# Shaping a minibinder against an Entomomonas moraniae heme-binding protein

The binder covers a patch of helices and loops on the heme-binding protein of Entomomonas moraniae, where aromatic and aliphatic side chains lie among polar and charged ones. All structures here are models, so every effect on binding is a prediction rather than a measurement.

Target sequence: MTTDNTGFTRNITSITLACAQKLAQQAEIKARQINVPVTVAVMDASCNLVLHQRMEDALQTSIHVALNKAYSAVSFKVPTYQLAELVQPGAELYGIQHNDPRLVVFGGGFPIWLDGKLVGGLGVAGGTVAQDMQVARFALKQVLSIEI

Starting 94-residue minibinder: HDYTPEEEEDMRAGEEKFARVFEEKASPKVKRRYRRLLRRAEAAARAGDGVDFFFFFQLLGNFVVLHFVPPGDMSLEEVSDFLDALRRRILEAA

Predicted structure:
């Protein structure tokens, strides 16, 4: 008896630990350059945690906020700085944070696209939104040549 | 913490850039929303409420990024310099 399962499964391209480690290293370099201690989180395409790295003195709250930024970026496939407008009264996602309390709607989370595929998400927390975004953008550019 | 002389110059330049861009590019609705967020952050700082101040200042910073960086009116670095200057000014006034 032979069973052909063609069409019952699919392949998902996800970020590796090796890539996540390079991203966290470059994020730390930029964070030290601007003197802002941060927490960095990398999630894969299925929202599984791959790497979580907290610099000394990064704000306690940055531990969970970095995770939630990475999660939010993968879940919505957009940078988290864009989500605030989507959750306002009258917008299509108003109230969504009550359904998913992990959502963060301010900047510092970025989906990672390689060859048109969503392979994971990067979250940075610890500074202002602009500082968190500077750190994330630097890491993505240095490791993956992603311009955002 | 103390900023270096270079950081102080960047902060001053960021404030000047924001003032010009805000006056020249922001619509009346954008100006009203910015001012409302600013007032919330200022009120939290006056009340000594560090958690609320952090939250409202993050929202304010995100608003500035959203409206001025993608159109190209300001770089992310310029917004960061402006926000550092603004945060210090709010906290010193409190």
């Amino acid at each position: 008896m032979t069973t052909d399962n063609t069409g019952f499964t699919r392949n998902i391209t996800s970020i590796t630990l090796a890539c996540a480690q390079k991203l966290a290293q470059q994020a730390e370099i930029k964070a030290r350059q601007i003197n802002v201690p941060v927490t960095v989180a990398v999630m894969d395409a299925s929202c599984n945690l791959v790497l979580h790295q907290r610099m000394e003195d990064a704000l306690q709250t940055s531990i969970h906020v970095a995770l939630n930024k990475a999660y939010s970026a993968v879940s919505f496939k957009v940078p988290t700085y864009q989500l605030a407008e989507l959750v306002q009264p009258g917008a299509e996602l108003y109230g969504i944070q009550h359904n998913d309390p992990r959502l963060v709607v301010f900047g510092g989370g970025f989906p990672i696209w390689l060859d048109g595929k969503l392979v994971g998400g990067l979250g940075v927390a610890g500074g202002t939104v602009a500082q968190d975004m500077q750190v994330a953008r630097f890491a993505l550019k240095q490791v993956l040549s992603i311009e955002i | 913490h103390d900023y270096t002389p270079e950081e102080e110059e960047d902060m001053r330049a960021g404030e000047e850039k924001f003032a010009r861009v805000f006056e020249e590019k922001a619509s009346p609705k954008v100006k009203r929303r910015y001012r409302r967020l600013l007032r919330r952050a200022e009120a939290a700082a006056r009340a000594g409420d560090g958690v609320d101040f952090f939250f409202f200042f993050q929202l304010l910073g995100n608003f500035v990024v959203l409206h001025f960086v993608p159109p190209g009116d300001m770089s992310l670095e310029e917004v960061s310099d402006f926000l550092d200057a603004l945060r210090r000014r709010i906290l010193e006034a409190a």

Each candidate alters the baseline, the best design so far. Substitutions always refer to binder residues.

## 1. N62→S

N62, on binder helix 3, hydrogen-bonds to the backbone of target Y81 and G107 and packs against Y81, F106 and V129. The N62→S candidate should bind far less tightly than the baseline. No reliable pose emerges, perhaps because serine is too short to maintain that network here.

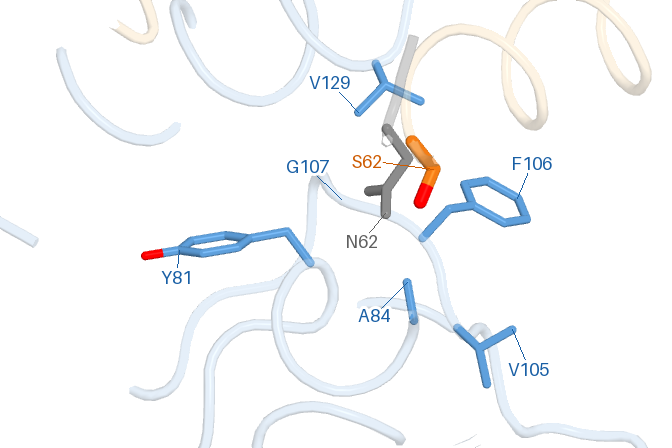
N62→S near target Y81, F106 and G107, with the old side chain gray, the new one orange and target residues blue. Each close-up shows one of several predicted models, with close polar atoms joined by dashes; the text follows the consensus of the predictions, so the two can differ.

## 2. E77→P and D84→A

On helix 4, E77 grazes target Q134 and D84 hydrogen-bonds to target Q131. I read the pair as a large predicted loss, with no dependable pose. Proline can disrupt a helix and alanine cannot keep the side-chain bond, but their effects cannot be separated.

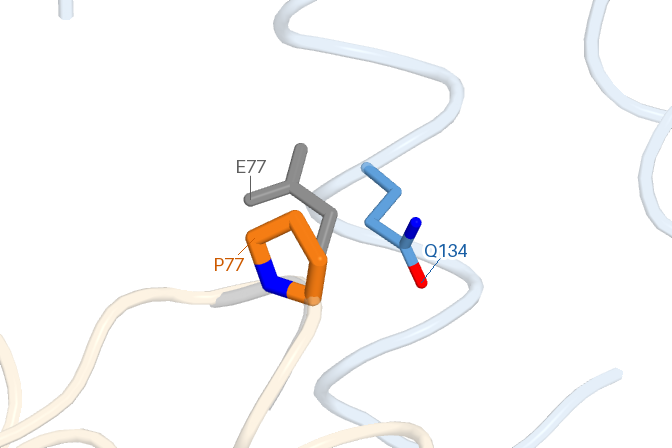
E77→P overlaid on the baseline pose, near target Q134.

## 3. F63→H

F63, on helix 3, has no persistent target contact. Assessed for binding, F63→H is predicted to be much weaker than the baseline. The model cannot place it confidently, and contacts do not explain why.

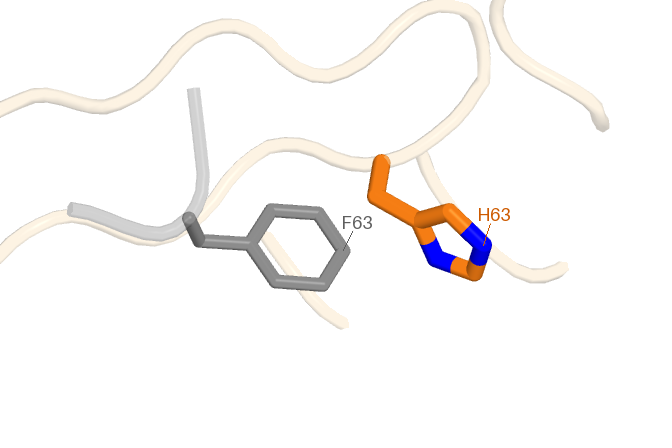
F63→H overlaid on the baseline pose, with no target residue close enough to draw.

## 4. Q58→L and P70→I

Q58, on helix 3, lies against target F106 and V129 and hydrogen-bonds to the V129 backbone, while loop residue P70 touches target Y81. For this pair, the prediction is much looser binding and an uncertain pose. Leucine lacks the amide and isoleucine frees the loop backbone, so either could contribute.

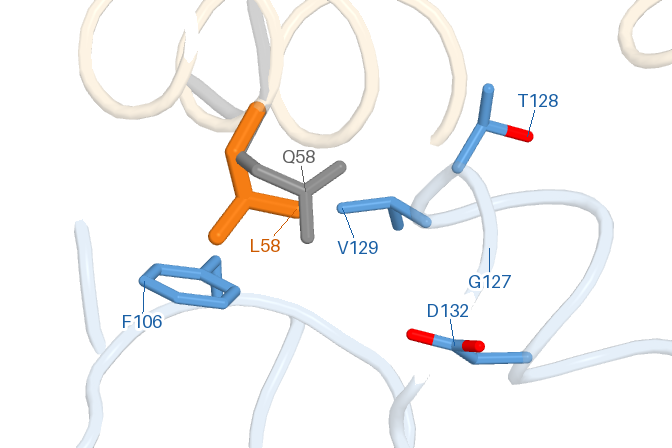
Q58→L overlaid on the baseline pose, near target F106 and V129.

## 5. N62→A

N62 again starts out bonded to the backbone of target Y81 and G107. The N62→A candidate should bind far less tightly. Alanine still touches Y81 and F106 but cannot make those bonds, a likely cost. Binder F54 also changes partners, and binder Q58 loses its bond to target V129.

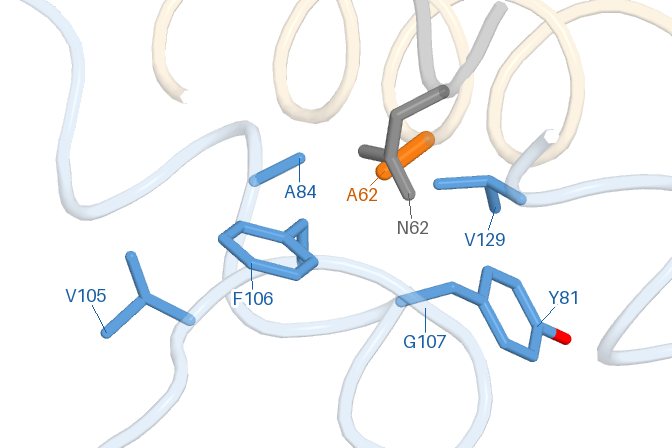
N62→A near target Y81, F106 and G107.

## 6. F54→T

F54, on helix 3, rests against target L59 and T61. As I see it, F54→T is a large predicted loss. No convincing pose remains, possibly because threonine offers much less nonpolar surface than the ring.

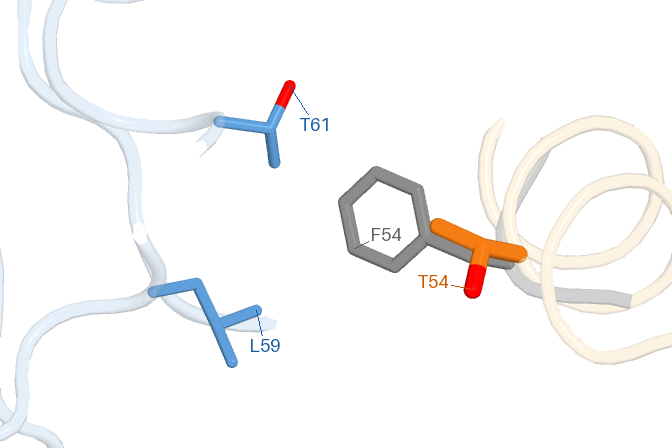
F54→T overlaid on the baseline pose, near target L59 and T61.

## 7. R87→M

R87, on helix 4, only brushes target T128 and Q131. Computed binding for R87→M is far weaker than the baseline's, with no trustworthy pose. The substitution removes a charge, but such light contacts do not account for the result.

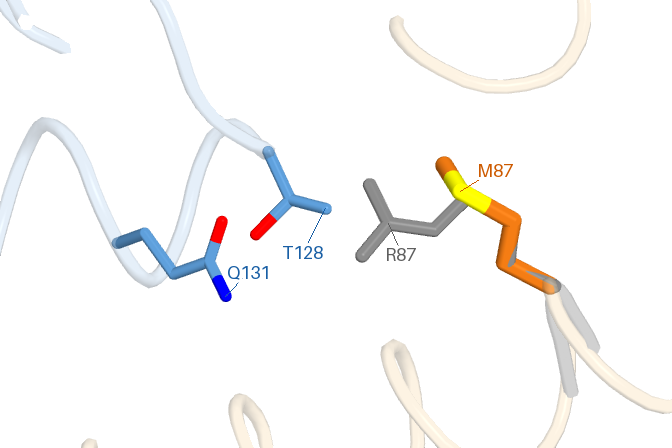
R87→M overlaid on the baseline pose, near target T128 and Q131.

## 8. E77→H

E77, at the edge of target Q134, now changes alone. With E77→H, expect much looser binding. The pose is unresolved. Losing a negative charge near target R137 might matter, though the contacts do not establish this.

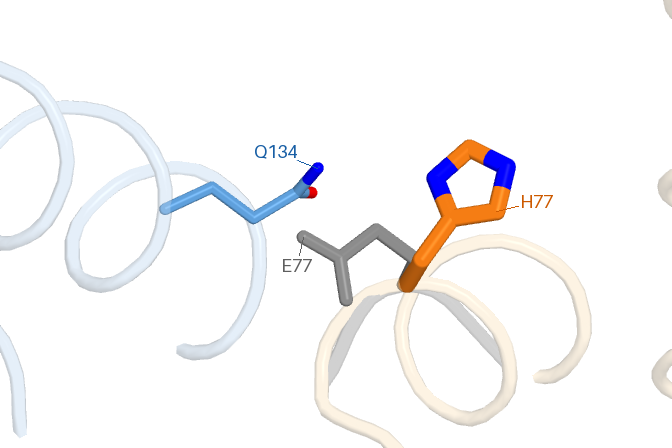
E77→H overlaid on the baseline pose, near target Q134.

## 9. F55→Y

F55, on helix 3, makes no lasting target contact. The F55→Y candidate should bind more tightly, and it becomes the baseline.

Tyrosine packs against target F106, and this aromatic contact plausibly helps seat the helix. Binder S80 gains a hydrogen bond to target Q131, binder F54 trades target L59 for target V65, and binder Q58 loses its bond to target V129.

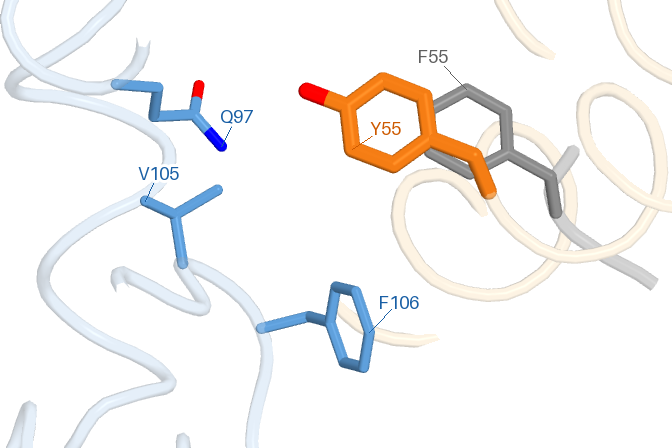
F55→Y near target Q97, V105 and F106.

## 10. N62→S

N62 still bonds to the backbone of target Y81 and G107, now with Y55 in the binder. I read N62→S as a predicted gain, and it is carried forward.

Serine keeps the G107 bond and the packing against Y81 and F106. Binder Y55 now hydrogen-bonds to target Q97, and binder R33 and R36, on helix 2, reach target Q88 and P89, although the S80 bond disappears. This same substitution fared very poorly in candidate 1. Perhaps Y55 steadies the interface enough for a smaller residue to let it settle differently.

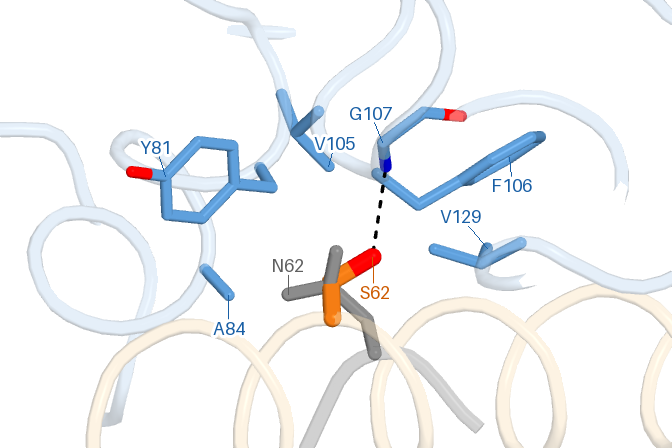
N62→S near target Y81, F106 and G107.

## 11. S62→V

S62 touches target Y81 and F106 and bonds to the G107 backbone. When binding is assessed, S62→V is predicted to be far weaker, with no credible pose. Valine is branched and lacks a hydroxyl, so it probably suits this polar backbone site poorly.

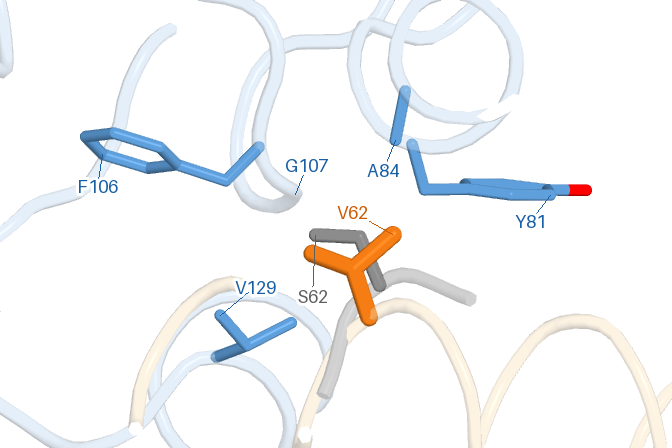
S62→V near target Y81, F106 and G107.

## 12. L66→N

L66, on helix 3, lies across target Y81, Q82 and E85. For L66→N, the forecast is looser binding. Asparagine keeps Y81 and hydrogen-bonds to E85, but the Q82 contact goes, as do helix 2's contacts with target Q88 and P89. The new bond apparently cannot replace leucine's broader packing.

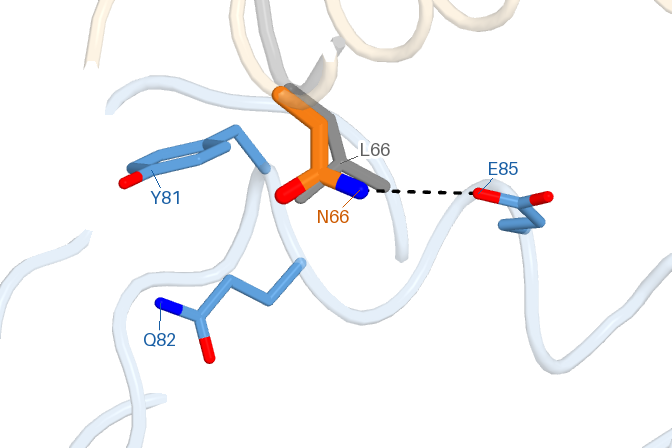
L66→N near target Y81, Q82 and E85.

## 13. Y55→Q

Y55 hydrogen-bonds to target Q97 and packs against V105 and F106. The Y55→Q candidate should bind less tightly. Glutamine only skims Q97 and F106, suggesting that polarity without tyrosine's ring and reach is not enough.

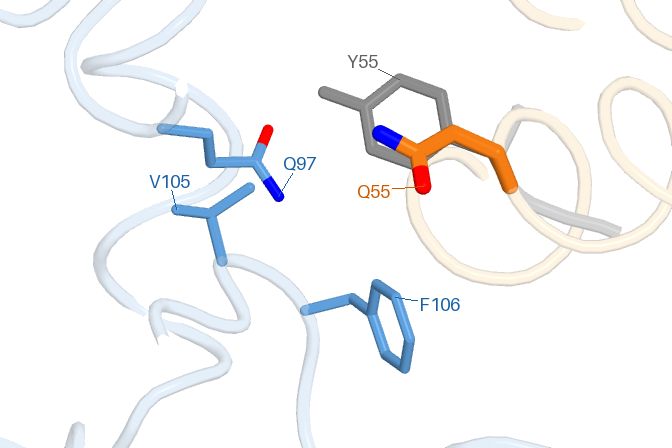
Y55→Q near target Q97, V105 and F106.

## 14. L76→W

L76, on helix 4, nestles against target A130, M133, Q134 and R137. To my eye, L76→W is a large predicted loss. Tryptophan keeps M133 and R137 and reaches Y81 and I148, but leaves A130 and Q134. It is probably too bulky to sit where leucine does.

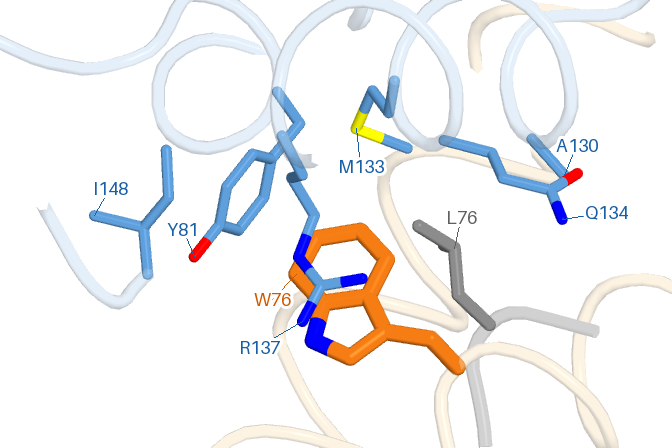
L76→W near target Y81, A130, M133, Q134, R137 and I148.

## 15. Y55→H and D84→Y

Y55 engages target Q97, V105 and F106, while D84 now only grazes target T128 and Q131. Modelled binding for the pair is far weaker than the baseline's.

Histidine hardly reaches Y55's partners, and binder Q58 loses its bond to target G127. Y84 packs against T128 and Q131 and hydrogen-bonds to Q131, evidently without compensating. Neither substitution can be blamed alone.

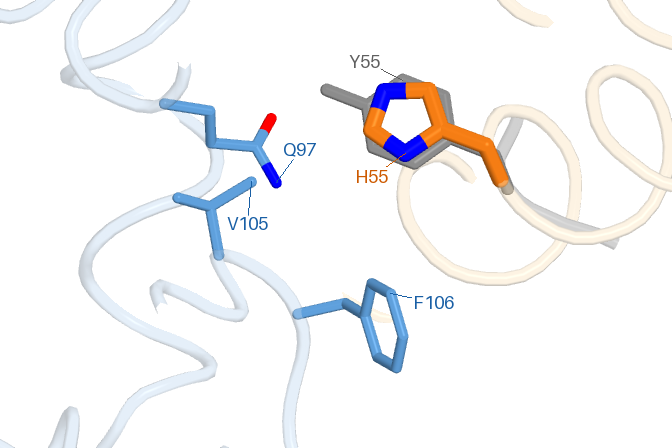
Y55→H near target Q97, V105 and F106.

## 16. Q58→N

Q58 touches target F106, T128 and V129 and bonds to the G127 backbone. With Q58→N, predicted binding is about the same, so the baseline stays. The shorter amide retains only F106 and V129, suggesting that this packing matters more than the G127 bond.

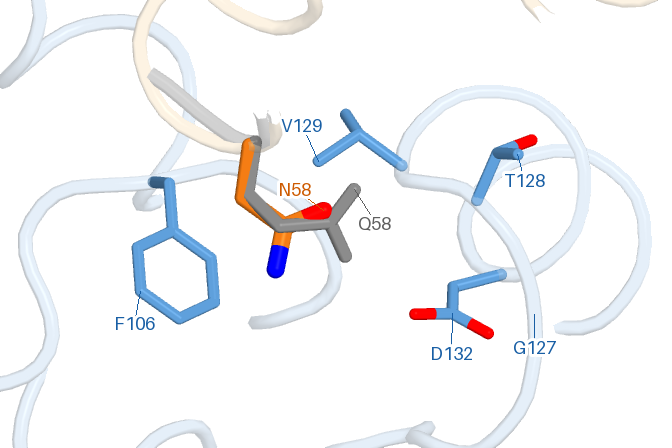
Q58→N near target F106, G127, T128 and V129.

## 17. V69→E and E77→D

Loop residue V69 has no regular target contact, while E77 now packs against target Q134 and forms a salt bridge with R137. This candidate should bind more tightly, and both substitutions enter the baseline.

E69 takes over the R137 salt bridge, and the shorter D77 hydrogen-bonds to Q134. Giving each target residue its own partner may explain the gain, but neither substitution is tested alone.

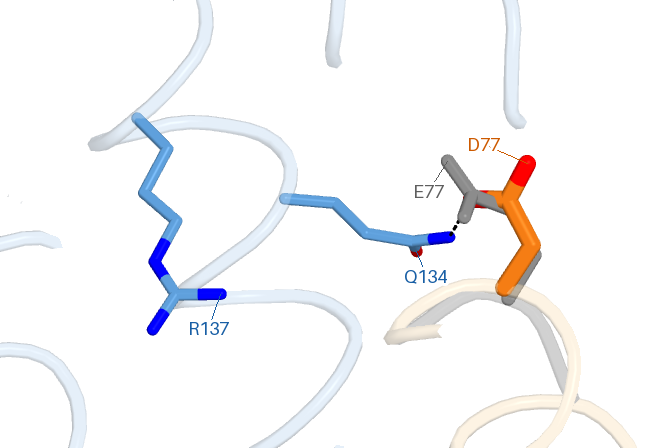
E77→D near target Q134 and R137.

## 18. F63→H

F63 now lightly touches target A84 and E85. I read F63→H as a predicted loss. Histidine holds no steady contact, and binder R33, L37 and Y55 lose packing against target E85, Q88 and V105, respectively. Both tests of this substitution suggest that phenylalanine supports the interface indirectly.

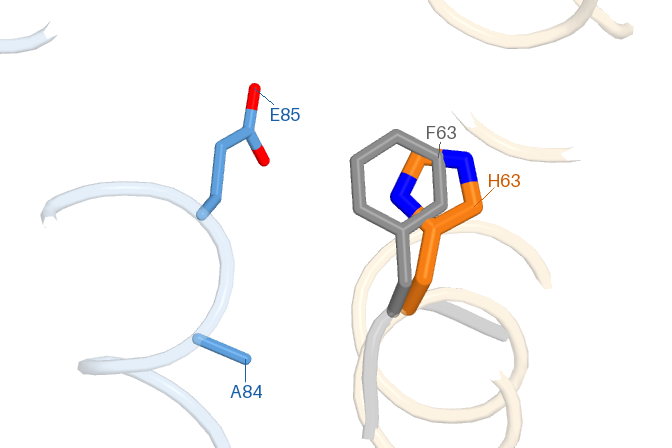
F63→H near target A84 and E85.

## What this target wants

Candidate 17 is the best design overall, carrying F55→Y, N62→S, V69→E and E77→D. Its modelled interface is confident, and it is predicted to bind far better than the start.

Final sequence: HDYTPEEEEDMRAGEEKFARVFEEKASPKVKRRYRRLLRRAEAAARAGDGVDFFYFFQLLGSFVVLHFEPPGDMSLDEVSDFLDALRRRILEAA

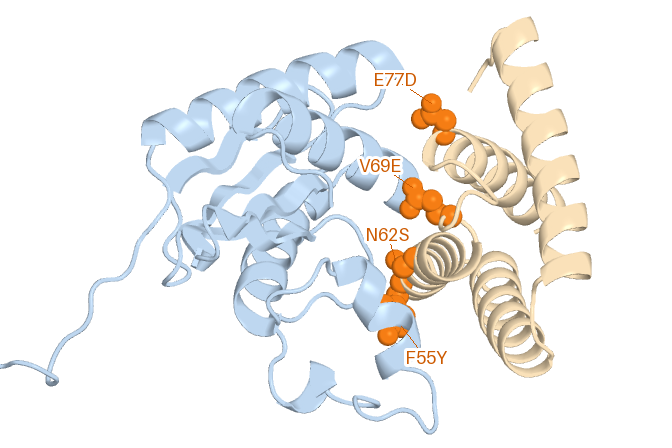
The final complex, with the target pale blue, the binder pale orange and side chains that differ from the start as orange spheres.

The predictions favor a central helix 3 with tyrosine at 55 against target Q97, V105 and F106, and an amide at 58 against target F106 and V129. With Y55 present, they prefer serine at 62, bonded to the target G107 backbone. Leucines suit binder positions 66 and 76, covering target Y81 and M133, respectively, and phenylalanines are best kept at 54 and 63.

Around this core, the models favor E69 and D77 together, facing target R137 and Q134. Binder R33 and H67 pair with target E85, and binder D84 with target Q131.

The predictions argue against alanine or valine at 62, glutamine at 55, asparagine at 66, tryptophan at 76 and histidine at 63. In the starting design, they also disfavor threonine at 54, histidine at 77 and methionine at 87. These preferences can depend on neighboring residues, so a rejected substitution may deserve another test once the baseline changes.